# Designing a nanobody against a Pseudomonas DUF2218 protein

How can a binder cover a greasy patch while satisfying the charges around it? That is the problem posed by this mostly helical site on a DUF2218 domain-containing protein from Pseudomonas, where aliphatic and aromatic side chains lie among glutamates, histidines, a lysine and arginines.

Target: MTISRATVQTDQPGRYILRLSKHWGHKFAVTFDNERSHIDLGDSICELVADSNALHVVLHAPDELTDELQVVIAEHLQRFAPRETQLSFVWTQDNEQGNLKA

Starting nanobody: EVQLVESGGGLVQPGGSLRLSCAASGFMFILYWMSWVRQAPGKGLEWIGRISDDDDPAYNPSLKSLVTISRDNSKNTLYLQMNSLRAEDTATYYCATVTYTGGDGYEMGYWGQGTTVTVSS

Modelled complex:
Amino acid sequence: MTISRATVQTDQPGRYILRLSKHWGHKFAVTFDNERSHIDLGDSICELVADSNALHVVLHAPDELTDELQVVIAEHLQRFAPRETQLSFVWTQDNEQGNLKA
Amino acid sequence: EVQLVESGGGLVQPGGSLRLSCAASGFMFILYWMSWVRQAPGKGLEWIGRISDDDDPAYNPSLKSLVTISRDNSKNTLYLQMNSLRAEDTATYYCATVTYTGGDGYEMGYWGQGTTVTVSS
């Protein structure tokens, strides 16, 4: 299991929480409110957390799925963005060796 | 490993119908937009259409009345229904994933090896 994170700068984090949670709620077990979402993708978990000027994305996935799911999540969020808005994703990964320092 | 395997091709008479399948494995099919593309002998690739991860299809306008794209996420399978087939529909038919590249941009990602349809009188 790999934990990876991206912080997306936006003045509308609630937009993405609502839209992605409703979108995937037709297919997956999703629990969300205005500030958080927990999306159970089966072998993986996608969490969204609103901050005043950012959306925090946390992905828990097997190592072999991590790169794929990072791309899928970013693509879905970008589709929900206003037309002219380009979201920026910089993924950082926690691994077991990296986690031991925190 | 990612695999896309097309099937259902073969010889069909003009005016006939045919349903192609694309069996997917090695990735989370339910999350992906999927597409069908064909290549007639000696010609370039022609986009047939795509279907979103929410089952929302879009088609090449010149083919829209003749084709239907659907998916069954429980079977990891993409479908192409073709009706009123003509000799010009003779081609190798490929399924592919679709990758969003921003703005209005989309690219094909993973490709199947294709299935051949021959429409012959």
């Amino acid at each position: 299991m790999t934990i990876s994170r991206a912080t997306v700068q936006t003045d509308q984090p609630g937009r993405y929480i609502l839209r992605l949670s409703k979108h995937w709620g037709h297919k997956f077990a999703v629990t969300f409110d205005n500030e958080r979402s927990h999306i159970d993708l089966g072998d993986s978990i996608c969490e969204l957390v609103a901050d005043s000027n950012a959306l925090h994305v946390v992905l828990h996935a097997p190592d072999e799925l991590t790169d794929e799911l990072q791309v899928v999540i970013a693509e879905h969020l970008q589709r929900f963005a206003p037309r002219e808005t380009q979201l920026s994703f910089v993924w950082t990964q926690d691994n077991e060796q990296g986690n031991l320092k925190a | 490993e990612v695999q896309l395997v097309e099937s259902g091709g073969g010889l069909v008479q003009p005016g006939g119908s045919l349903r192609l399948s694309c069996a997917a494995s090695g990735f989370m099919f339910i999350l992906y937009w999927m597409s069908w593309v064909r290549q007639a002998p000696g010609k370039g690739l022609e986009w047939i259409g795509r279907i979103s991860d929410d089952d929302d299809p879009a088609y090449n306008p010149s083919l829209k009345s003749l084709v239907t794209i659907s998916r069954d996420n429980s079977k990891n399978t993409l479908y192409l229904q073709m009706n009123s087939l003509r000799a010009e529909d003779t081609a190798t038919y490929y399924c592919a994933t679709v990758t969003y590249t921003g703005g209005d941009g989309y690219e094909m990602g993973y490709w199947g090896q294709g299935t051949t349809v021959t429409v012959s009188s």

All structures and outcomes here are computed, not measured, with each effect inferred by comparing predicted interfaces. Each mutant is made from, and judged against, the working design, meaning the best so far. Changes are always in the binder, and numbering is sequential along each chain rather than by an antibody scheme.

## 1. Y32W

Y32, in CDR1, hydrogen-bonds to target E68 and rests against E68 and V72. Does Y32W help or hurt binding?

Result: It is predicted to help, and Y32W enters the working design. Tryptophan keeps those contacts and also reaches target V71. Its larger ring probably covers more nonpolar surface while still offering a hydrogen-bond donor.

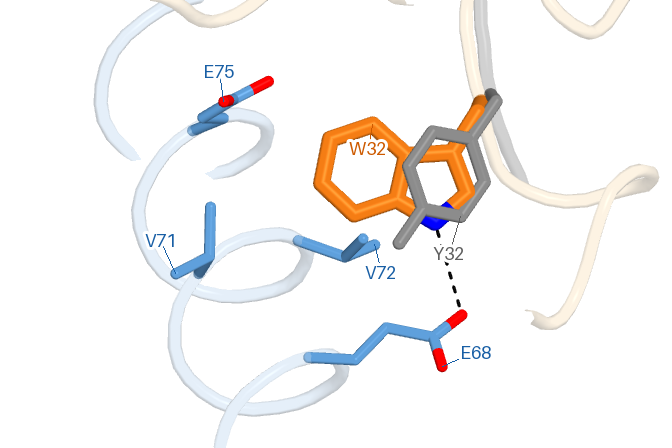
Y32W, with the old side chain gray, the new one orange, and target E68, V71, V72 and E75 blue. Each close-up shows one of several predicted models, with close polar atoms joined by dashes; the text follows the consensus of the predictions, so the two can differ.

## 2. G102S

G102, in CDR3, only grazes target Q86. Does G102S leave affinity intact?

Result: No, predicted affinity drops sharply, and the mutant cannot be placed reliably on the target. So faint a contact does not explain this; perhaps the loop needs glycine's backbone freedom.

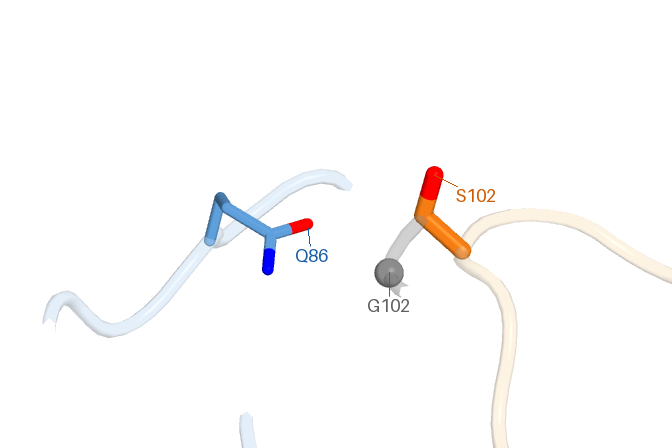
G102S beside target Q86.

## 3. D104I

D104, in CDR3, forms a salt bridge with target R83. How would you describe the impact of D104I?

Result: Strongly negative, by prediction, with no dependable binding geometry. Isoleucine cannot pair with arginine, and its branched, greasy bulk may sit poorly beside that charge.

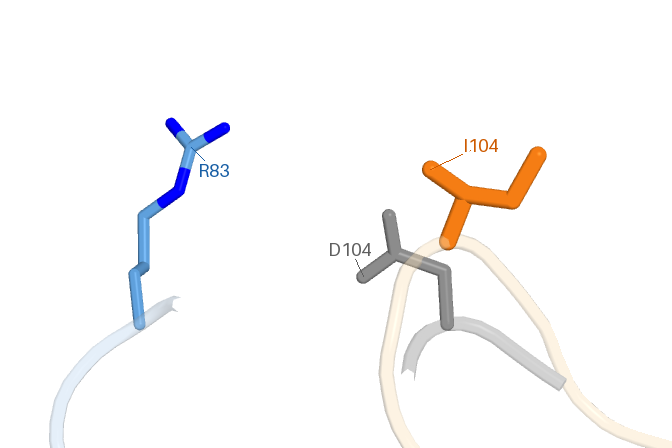
D104I beside target R83.

## 4. D104G

The same aspartate, paired with target R83, now becomes glycine. Does this mutant lose affinity?

Result: Yes, predicted affinity is lost, though less than with isoleucine. The binding mode is uncertain. Both replacements remove the charge, but glycine may be easier to accommodate because it adds no bulk.

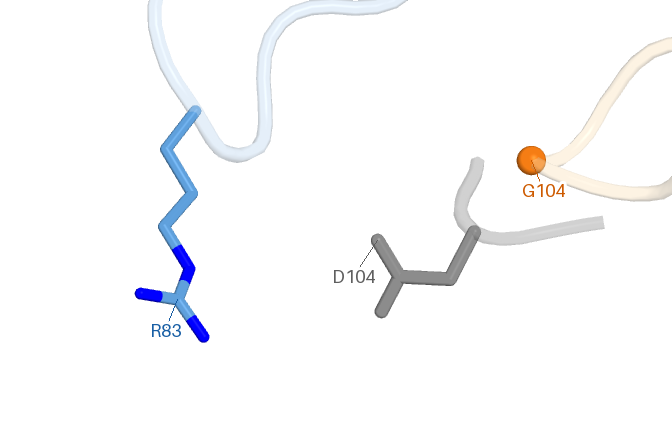
D104G beside target R83.

## 5. D53N

D53, in CDR2, hydrogen-bonds to target H23 and H76, and meets K27 through a salt bridge and a backbone hydrogen bond. With D53N, would the binder hold on more firmly?

Result: No, it is expected to hold far less firmly, and no convincing complex emerges. Asparagine is nearly the same size, which suggests that aspartate's charge or its two acceptor oxygens matter.

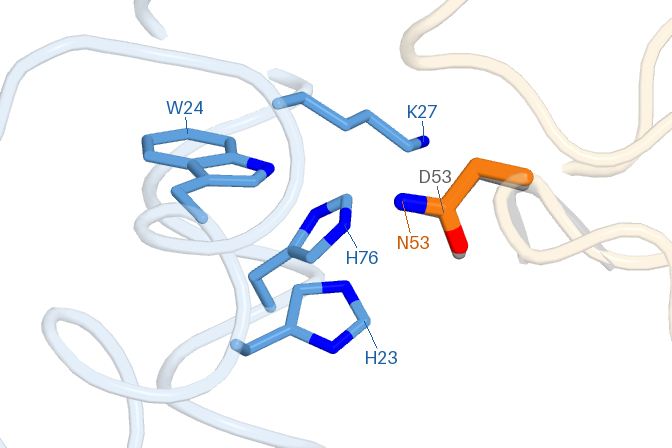
D53N laid onto the earlier design's pose, with target H23, W24, K27 and H76.

## 6. D53Y + T99Y

D53 links target H23, K27 and H76, while T99, in CDR3, brushes target E75. How does making both tyrosine affect the favourability of binding?

Result: Computed favourability goes down steeply, leaving the new contacts uncertain. A large neutral ring could disrupt the polar network at position 53, but neither change is tested alone.

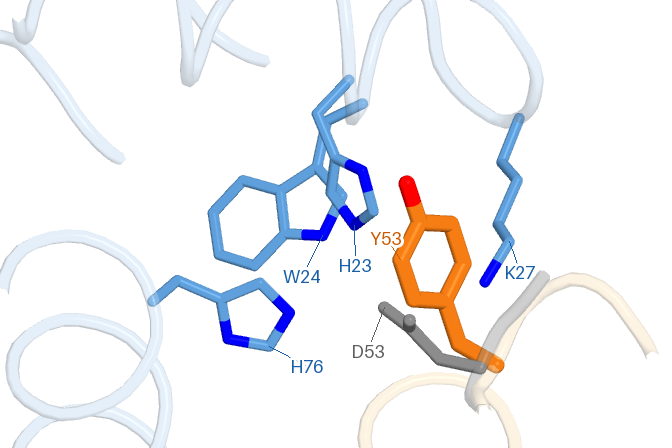
D53Y laid onto the earlier design's pose, with target H23, W24, K27 and H76.

## 7. W32I + G102S

W32 covers target E68, V71 and V72 and hydrogen-bonds to E68; G102 just reaches target Q86. Does this pair of changes hurt or help?

Result: It hurts badly in the prediction, and the binder finds no clear placement. G102S already causes a large loss alone, so the pair says little about isoleucine.

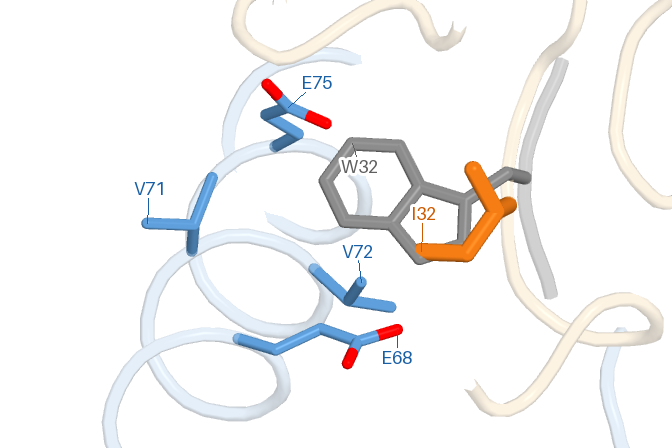
W32I with target E68, V71, V72 and E75.

## 8. W32E

Here the tryptophan lying across target E68, V71 and V72 becomes glutamate. Is affinity preserved?

Result: No, modelled affinity falls a long way, without a trustworthy structure. Glutamate probably leaves the valines poorly covered while bringing negative charge near target E68 and E75.

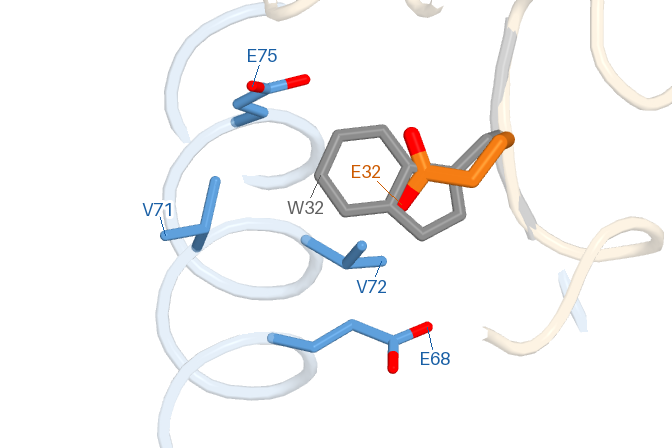
W32E laid onto the earlier design's pose, with target E68, V71, V72 and E75.

## 9. P57T + T99I

P57, in CDR2, has no consistent target contact, and T99 only skims target E75. What is the impact of P57T + T99I?

Result: Negative, according to the prediction, so the pair is not kept. I99 rests against target E75, while T57 still makes no lasting contact. These contacts do not explain the loss, though removing proline could loosen CDR2.

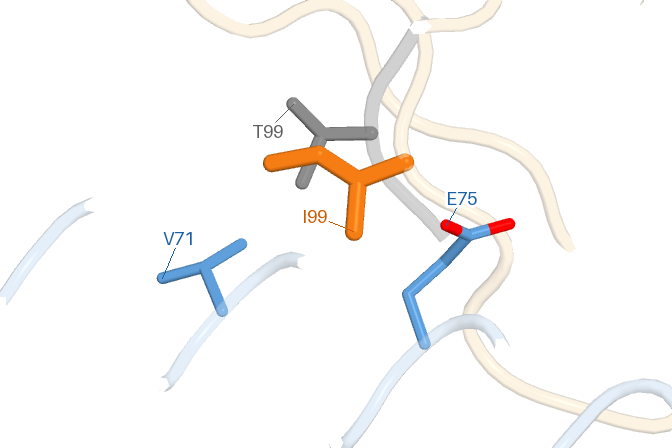
T99I with target V71 and E75.

## 10. W32V

W32 offers a hydrogen bond to target E68 and a broad face to V71 and V72. Does W32V cost affinity?

Result: Yes, much of the predicted affinity is lost, and the binding geometry is unresolved. Nonpolar character alone seems insufficient, as valine lacks both the ring's reach and its hydrogen-bond donor.

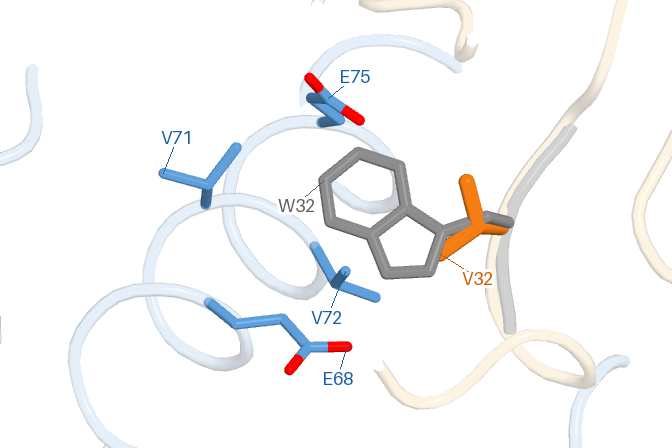
W32V with target E68, V71, V72 and E75.

## 11. I30E

I30, in CDR1, leans on target K27 and shares a backbone hydrogen bond with it. Would I30E give a firmer grip?

Result: No, the computed grip is far weaker, with no reliable contacts to inspect. Although glutamate might pair with lysine, nonpolar packing along the lysine's carbon chain may be worth more here.

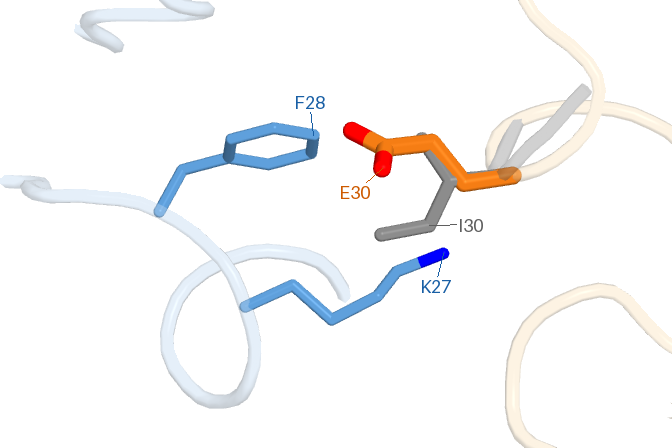
I30E beside target K27 and F28.

## 12. M28N

M28, in CDR1, nestles against target L65 and L69 and makes a backbone hydrogen bond to E68. Does M28N make binding more or less favourable?

Result: Much less favourable, as modelled, and the binder's position becomes doubtful. Short, polar asparagine is probably a poor substitute for a flexible, greasy chain against leucines.

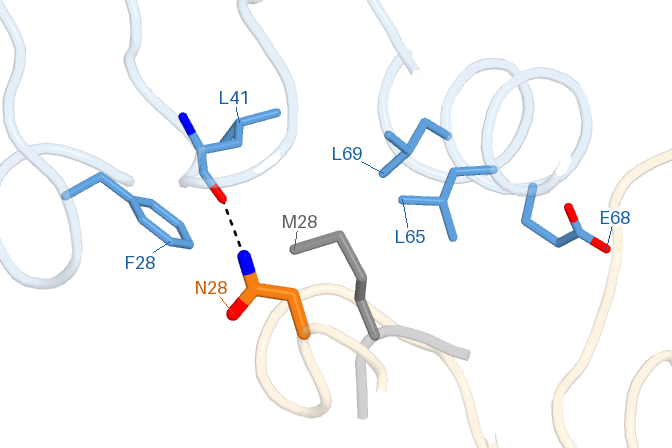
M28N with target F28, L41, L65, E68 and L69.

## 13. F27H

F27, in CDR1, makes only glancing contact with target E68. Does F27H help or hurt?

Result: It is predicted to hurt greatly, and no well-defined complex results. Target contacts do not account for this. Phenylalanine may support CDR1 from within, a role less suited to a more polar ring.

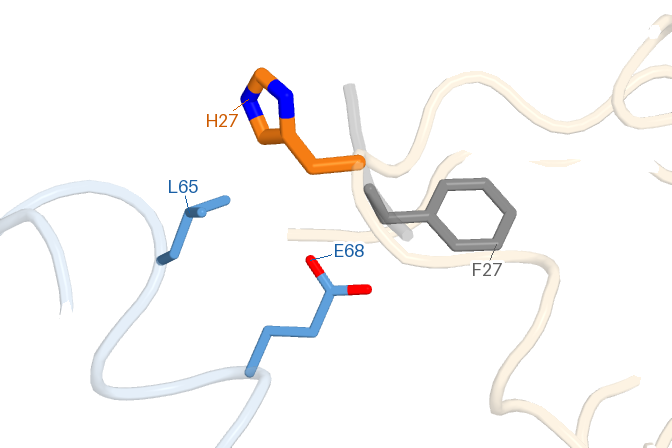
F27H near target L65 and E68.

## 14. F27N

The same phenylalanine, at the fringe of target E68, now becomes asparagine. Does affinity stay intact?

Result: No, expected affinity drops heavily, again without a credible placement. Losses with both polar replacements fit the idea that this loop needs hydrophobic support.

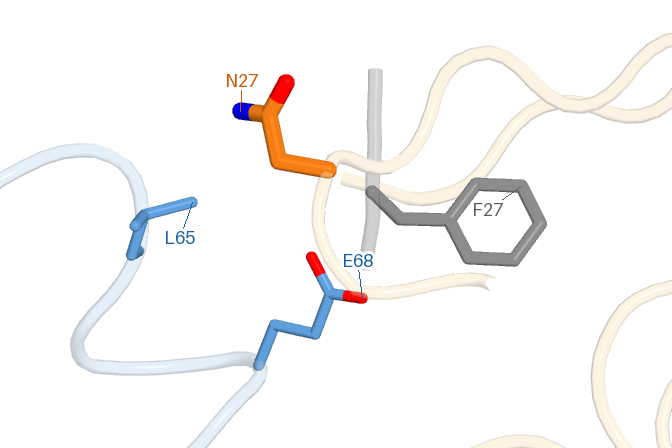
F27N near target L65 and E68.

## 15. T99I

T99 scarcely meets target E75. How would you describe the impact of T99I on its own?

Result: Strongly positive, by prediction, and T99I joins Y32W in the working design. I99 sits against target V71, and binder T101 gains a backbone hydrogen bond to target Q86, although binder Y100 loses its packing against E75. Isoleucine probably extends the nonpolar cover over V71. Mutant 9 differs only by P57T, which implicates that change in the earlier loss.

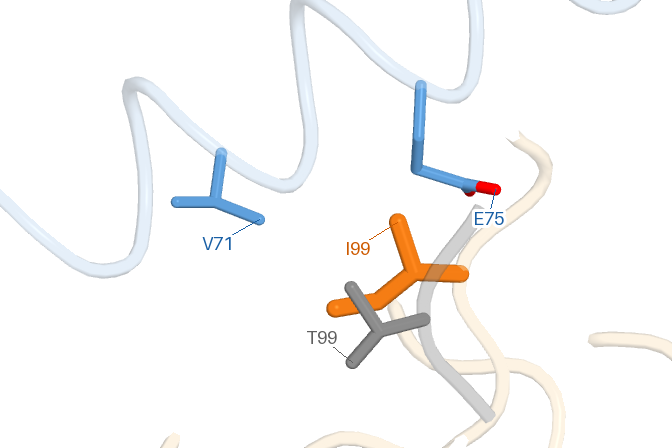
T99I with target V71 and E75.

## 16. G26Y + Y100V

G26, in CDR1, lightly touches target E68. Y100, in CDR3, lies against target Q78 and R79 and makes a backbone hydrogen bond to E75. Does the double mutant lose affinity?

Result: Yes, the predicted loss is large, and its contacts cannot be assigned with confidence. Tyrosine might distort CDR1, or valine might cover too little of the target helix; the two effects cannot be separated.

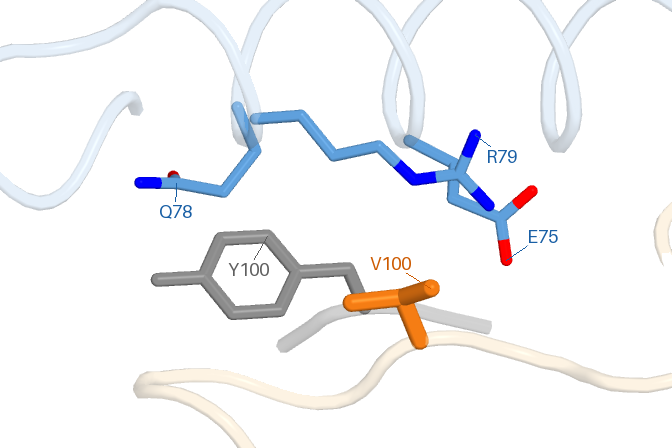
Y100V with target E75, Q78 and R79.

## 17. W33Q + D104G

W33, in CDR1, presses against target R79, and D104 pairs with target R83. With both changes, would the binder hold more firmly?

Result: Yes, it is predicted to hold more firmly, and both enter the working design. Q33 keeps the R79 contact and adds a hydrogen bond to target E75, while G104 only grazes R83. Elsewhere, binder D53 gains a salt bridge to target R79, D54 settles against target H23, and Y100 regains its packing against E75.

D104G alone is unfavourable in mutant 4, so the smaller, polar glutamine may compensate by letting R79 approach D53. However, the background now includes T99I, and W33Q is never tested alone, so the credit belongs to the pair.

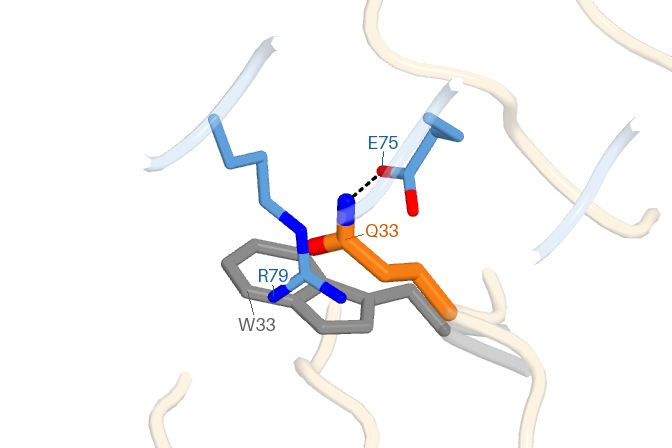
W33Q beside target E75 and R79.

## 18. D54N + Y100F

D54, in CDR2, touches and hydrogen-bonds to target H23 and forms a salt bridge with K27. Y100 lies along target E75, Q78 and R79. How does D54N + Y100F affect the favourability of binding?

Result: Computed favourability goes down, and the working design stands. N54 hydrogen-bonds to H23 and K27 but loses the salt bridge. F100 keeps tyrosine's contacts, while binder I99 loses the packing it now has against E75. The missing charge is a plausible cause, though neither change is isolated.

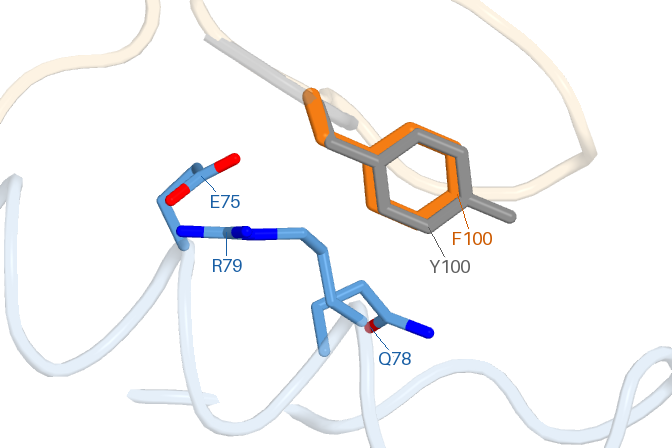
Y100F with target E75, Q78 and R79.

## What this target wants from a binder

The best design carries Y32W + W33Q + T99I + D104G. It is predicted to bind far better than the starting nanobody, with a confidently modelled interface.

Final nanobody: EVQLVESGGGLVQPGGSLRLSCAASGFMFILWQMSWVRQAPGKGLEWIGRISDDDDPAYNPSLKSLVTISRDNSKNTLYLQMNSLRAEDTATYYCATVIYTGGGGYEMGYWGQGTTVTVSS

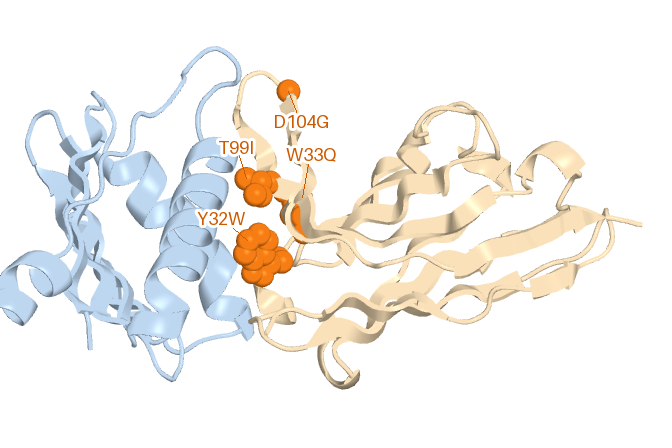
The final complex, with the target pale blue, the binder pale orange, and side chains that differ from the start as orange spheres.

The predictions favour broad nonpolar cover: binder M28 on target L69, I30 along K27, L31 against W24, F28 and V72, and I99 on V71. At position 32 they favour tryptophan, which spans both target valines and hydrogen-bonds to E68.

Around this patch, they favour matched polar partners. Binder D53 and D54 supply negative charge beside target H23 and K27, with D53 also reaching H76 and R79. Binder Q33, introduced together with G104, hydrogen-bonds to target E75. In CDR3, aromatic Y100 covers target Q78 and R79, while backbone hydrogen bonds tie Y100 to E75 and T101 to Q86.

They disfavour neutralising binder D53, making position 32 small or acidic, putting polar residues at 27, 28 or 30, and placing isoleucine at 104. They also favour keeping F27, P57 and G102, which have little contact with the target but may shape the loops that bind it.